The starting design is an 88-residue helical minibinder that lays its first and third helices against the strands and loops of its target, the UPF0235 protein CFU_3872 from Burkholderiales.

Target sequence: MNQNAGVAWCSDIAGGVRLALQVTPNAKKSQIVGPLENVLKLRLQAQPIEGKANEALVRYLAELLDVPRSQVVITHGLANRRKIVEALGPSLKAEAVMRSLLALAQ

Starting binder sequence: DEEEDEELERQFAPMFKSERSRELFRRGLRANREVRNAFLAAAEALKKLIEAAGGNEEAKRSLELAEEYFAQAQGRFLLALIRFIAAQ

On helix 1, binder E4, L8, Q11, F12 and M15 meet the target loops carrying A14, G15, S70, Q71 and P90. Helix 3 runs from target E50 and G51 across the strand residues V73 to T75 and on to E86, which forms a salt bridge with binder R83. Both helices touch target L88. Nothing here is measured: the structures are predictions, and every statement about binding is inferred from them. Each mutant is built on and compared with the baseline, the best design so far.

The first mutant is Q11Y+M15Q+R76Y. Binder Q11 hydrogen-bonds to target Q71 and rests on P90, binder M15 covers target A14 and G15, and binder R76 hydrogen-bonds to the target backbone at I74 and T75. Computed binding goes down sharply, and the binder cannot be placed reliably. Losing polar and nonpolar contacts on both helices may be responsible, but the changes cannot be separated.

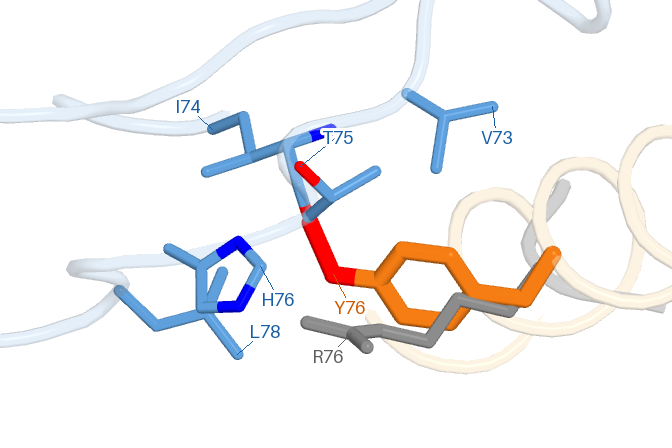
R76Y beside target V73, I74 and T75, with the old side chain in gray, the new one in orange and target residues in blue. These views use one predicted model apiece and draw its polar contacts as dashes; only those that persist from model to model count as bonds in the text.

I82Y replaces a helix 3 isoleucine that lies against target L88. The result is a large predicted loss. No dependable complex emerges, perhaps because a bulky ring with a hydroxyl fits poorly against that leucine.

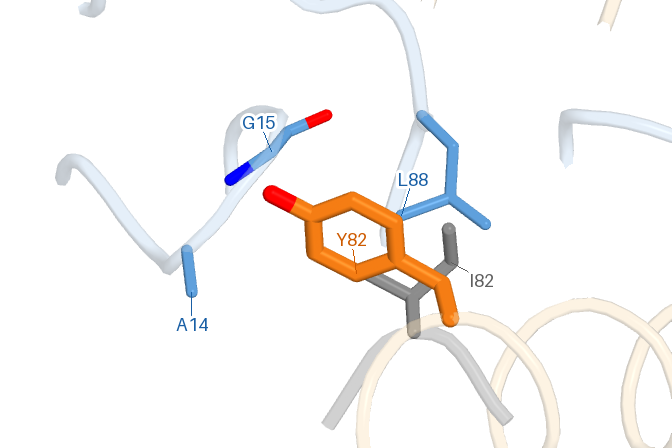
I82Y with target A14, G15 and L88.

F12V shortens the helix 1 residue whose ring spans target G15, L88 and P90. It scores far below the baseline, and its position on the target is uncertain. Valine is also hydrophobic, but probably cannot reach across the same patch.

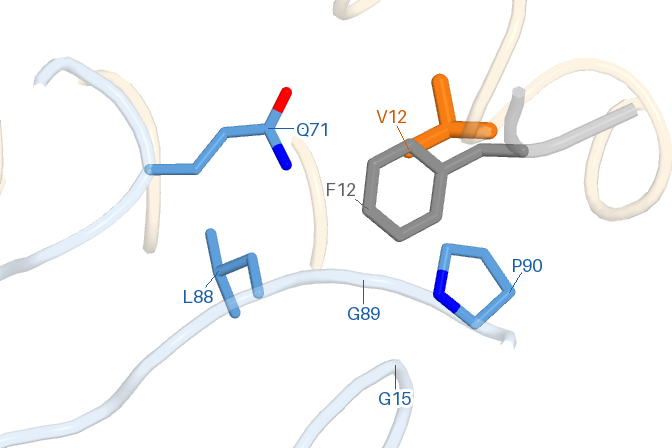
F12V among target G15, L88 and P90.

I82F puts a plain aromatic ring where the binder's isoleucine meets target L88. Computed binding goes down. The ring still touches L88, while binder M15 loses contact with target G15, suggesting that the extra bulk disturbs nearby packing. The larger loss with tyrosine points to an added cost for the hydroxyl.

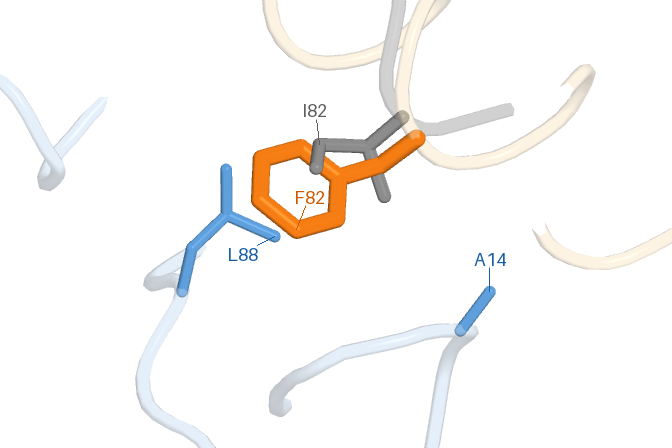
I82F next to target A14 and L88.

In Q11V+Y69R+I82Y, the original glutamine and tyrosine hydrogen-bond to target Q71 and E50 respectively, and the isoleucine touches target L88. The mutant is predicted to be strongly deleterious, with no trustworthy binding geometry. I82Y alone already gives a large loss, so little can be learned about the other two changes.

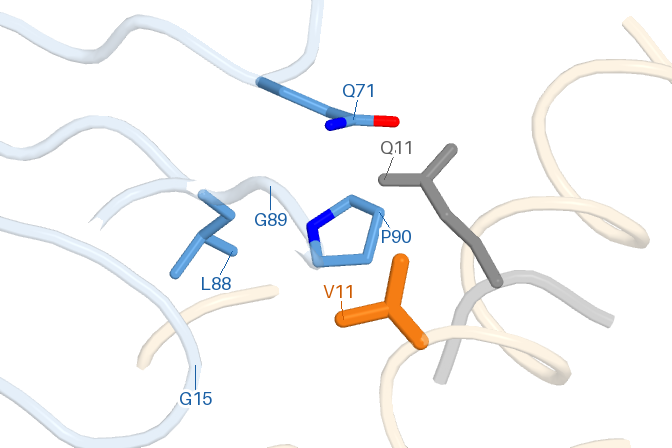
Q11V near target Q71 and P90.

F12Y+L78Q+I82T alters three binder residues that all sit against target L88. Computed binding drops steeply, and the arrangement of the chains is unresolved. Each change brings a polar group to a nonpolar cluster, where burying it without a partner would probably be costly.

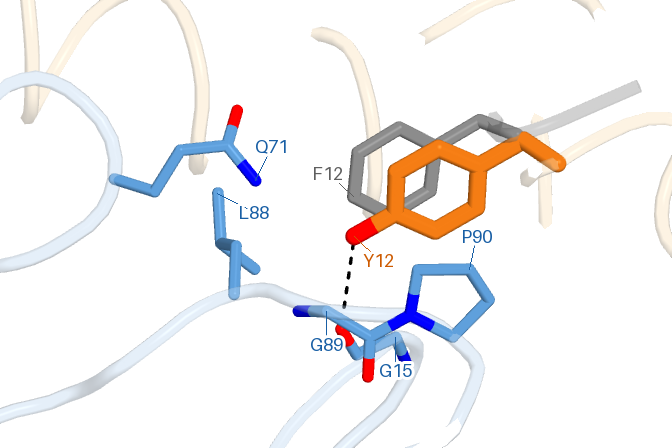
F12Y facing target G15, L88 and P90.

E68V+R76Q+A86I spreads along helix 3. Binder E68 rests on target G51, binder R76 bonds to the backbone of target I74 and T75, and binder A86 only grazes target A14. The combination is predicted to be neutral and is not kept. The valine retains G51, the glutamine gives up the hydrogen bonds, and the isoleucine settles against A14. Binder M15 also gains target P90, and binder Y69 gains target L78. The new packing may offset the lost bonds, or those bonds may contribute little.

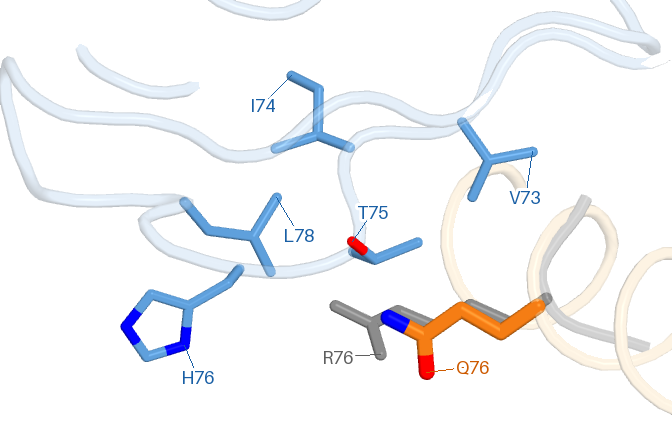
R76Q alongside target V73, I74 and T75.

F12L exchanges the binder ring over target G15, L88 and P90 for a branched aliphatic side chain. This is a predicted loss, and the model offers no reliable contacts. The drop is smaller than with valine, plausibly because leucine fills more of the ring's space.

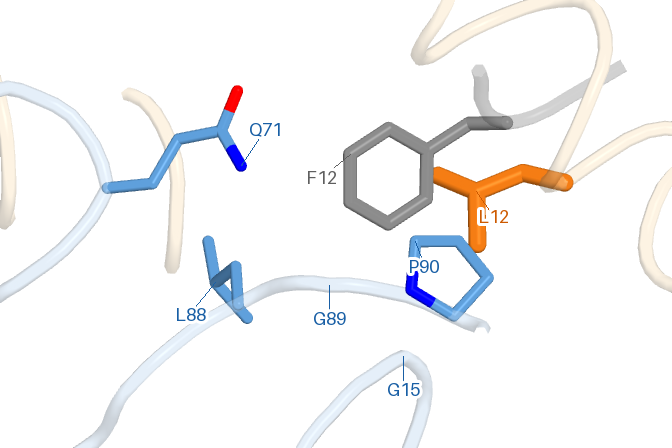
F12L with target G15, L88 and P90.

Q72V+R76Q+L79F replaces two binder residues that hydrogen-bond to the target backbone at I74, along with a leucine seated on target V73, E86 and L88. It scores below the baseline, without a well-defined placement. Valine cannot make the glutamine's side-chain hydrogen bond and phenylalanine may crowd the strands, though neither effect is isolated.

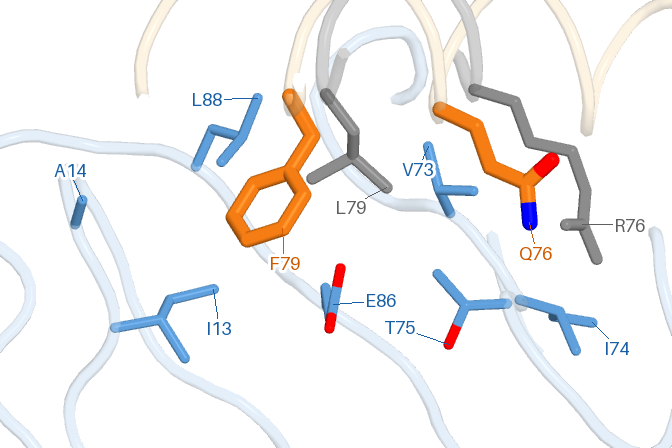
L79F and R76Q over target V73, I74, T75, E86 and L88.

F12I+E68S+Q72V changes the binder ring on target G15, L88 and P90, the glutamate on target G51, and the glutamine bonded to target I74. A large predicted loss follows. The complex is too uncertain to inspect, but reduced packing on helix 1 and a missing hydrogen bond on helix 3 could both contribute.

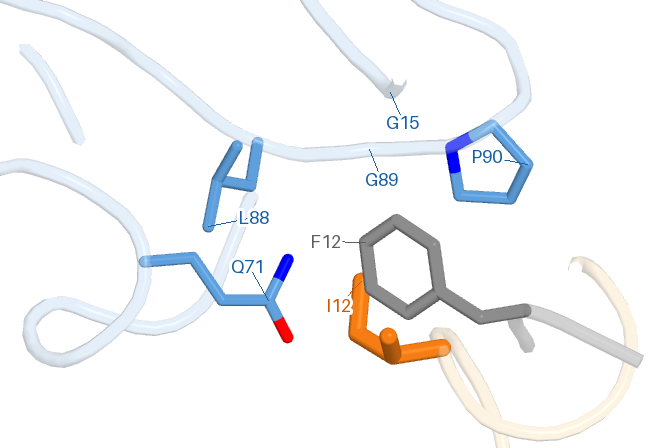
F12I beside target G15, L88 and P90.

F12I by itself replaces only the ring that lies on target G15, L88 and P90. Computed binding again falls a long way, with no settled placement, so this change could account for the preceding result. Isoleucine and valine both fare worse than leucine, which suggests that branching next to the backbone suits this site poorly.

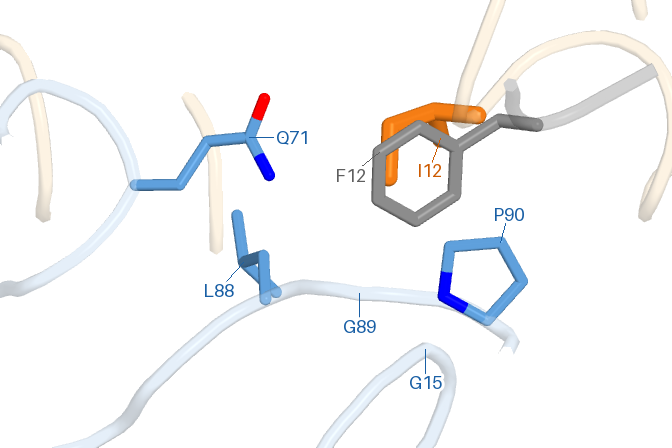
F12I with target G15, Q71, L88, G89 and P90.

I82A trims the binder side chain against target L88 to a methyl group. It is predicted to be strongly deleterious, and no clear binding mode remains. Alanine probably leaves a gap where the aromatic replacements are too bulky.

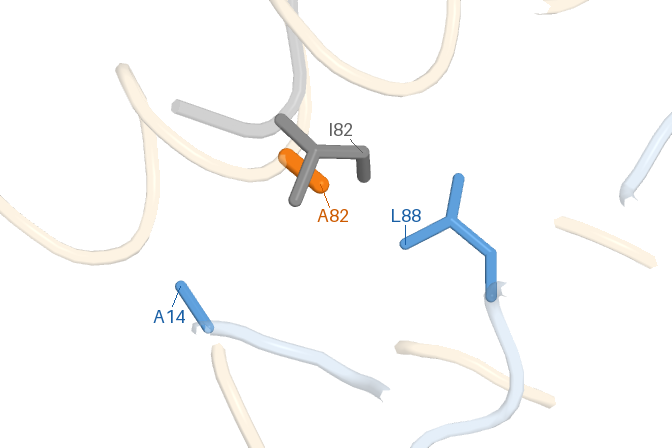
I82A opposite target A14 and L88.

In Q11L+F12I+R61Q, binder Q11 starts out bonded to target Q71, binder F12 covers the patch around target L88, and binder R61 has no consistent partner. The mutant scores far below the baseline and has no reliable placement. F12I is a sufficient explanation, leaving the effects of its companions unknown.

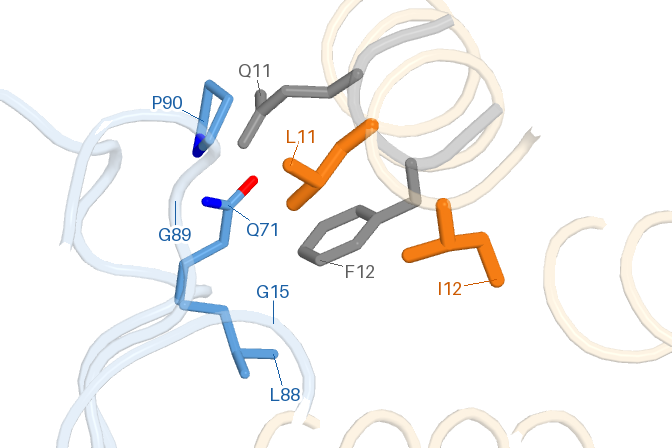
Q11L and F12I near target G15, Q71, L88 and P90.

G75E adds a charged side chain where a helix 3 glycine just brushes target S70 and V73. Computed binding goes down heavily, and the model cannot settle on a complex. Glycine probably lets the helix approach the target closely, leaving too little room or water for a glutamate.

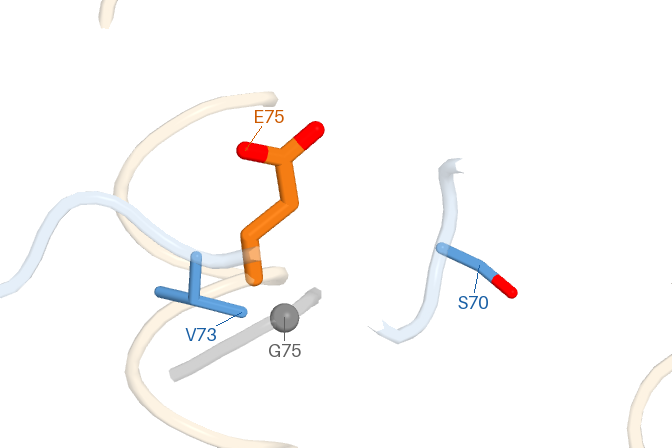
G75E next to target S70 and V73.

L79I moves the branch point of the binder side chain on target V73, E86 and L88. Computed binding goes up, and this mutant replaces the starting design as the baseline. The isoleucine keeps the same partners, while binder I82 gains target A14 and binder E68 leaves target G51. A small shift in how the helix sits may improve the fit, but the contacts alone do not explain the gain.

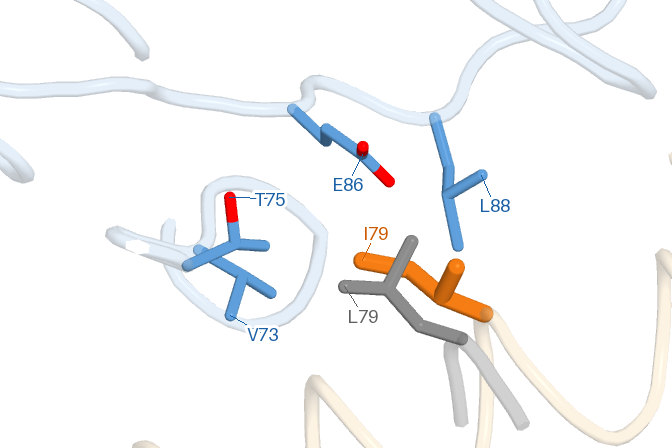
L79I against target V73, E86 and L88.

R61S+E68F+R76K is built on L79I. Here binder R61 has no lasting target contact, binder E68 only skims target E55, and binder R76 bonds to the backbone of target I74 and T75. The mutant is predicted to be beneficial, and all three changes join the baseline. The phenylalanine lies on N54, E55 and V58 of the target helix, the lysine trades the backbone bonds for packing against target V73, and the serine finds no steady partner. Binder L65 now touches target G51, and new hydrogen bonds link binder Y69 to target N54 and binder Q72 to the backbone of target V72. Broader coverage of the target helix is a plausible cause, though no single change can be credited.

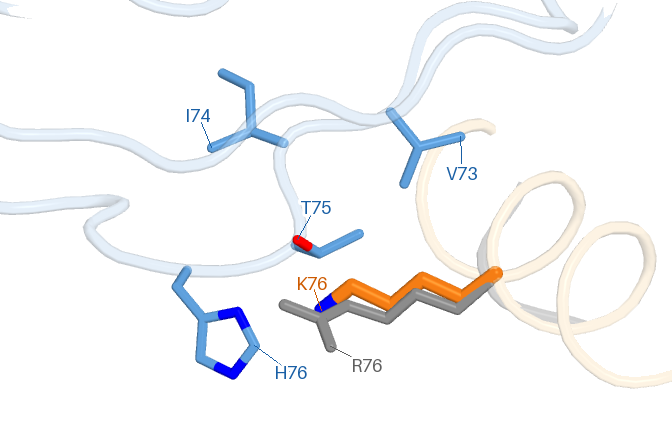
R76K beside target V73, I74, T75 and H76.

E64L+L78T+I82K involves binder E64, which has no regular target contact, binder L78 on target L88, and binder I82 on target A14 and L88. The predicted loss is large. The new leucine finds no partner, and the threonine and lysine make only glancing contact. Binder Q11 also loses target Q71 and P90, and binder F12 loses target G15. Polar residues around L88 seem to loosen both helices together.

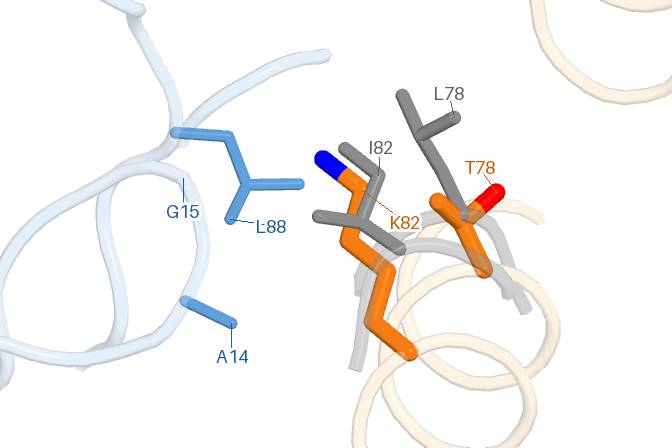
I82K and L78T with target A14, G15 and L88.

The best design overall is R61S+E68F+R76K+L79I. It scores far above the starting design, and its interface is predicted with confidence.

Final binder sequence: DEEEDEELERQFAPMFKSERSRELFRRGLRANREVRNAFLAAAEALKKLIEAAGGNEEAKSSLELAEFYFAQAQGKFLIALIRFIAAQ

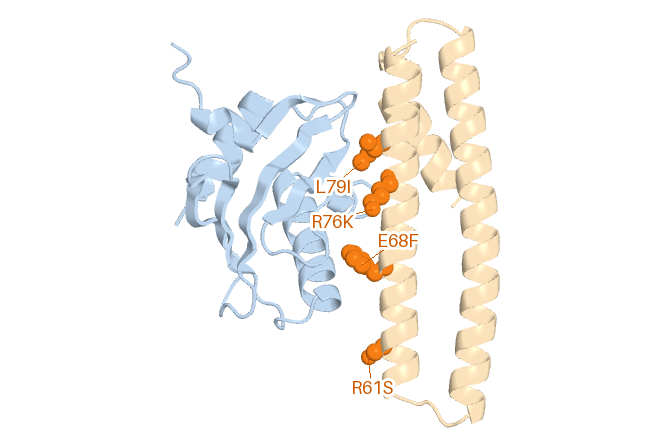
The final complex, with the target in pale blue, the binder in pale orange and side chains that differ from the start as orange spheres.

The predictions favor a closely fitted nonpolar cluster around target L88, formed by binder positions 12, 78, 79 and 82. Position 12 prefers phenylalanine to leucine, and especially to isoleucine or valine. Isoleucine does better than leucine at 79, and better than alanine or an aromatic ring at 82. Leucine stays at 78, although its replacements appear only in combination. Nearby, glycine at 75 is strongly favored over glutamate.

Around this core, the best modelled interface keeps hydrogen bonds from binder E4, Q11, Y69 and Q72 and the salt bridge from binder R83. It adds an aromatic ring at 68 against the target helix and a lysine at 76, which are supported only as a set with serine at 61. The main things to avoid, by these predictions, are shrinking the side chains at 12 or 82, crowding 82 or 75, and bringing polar or charged groups into the cluster around target L88.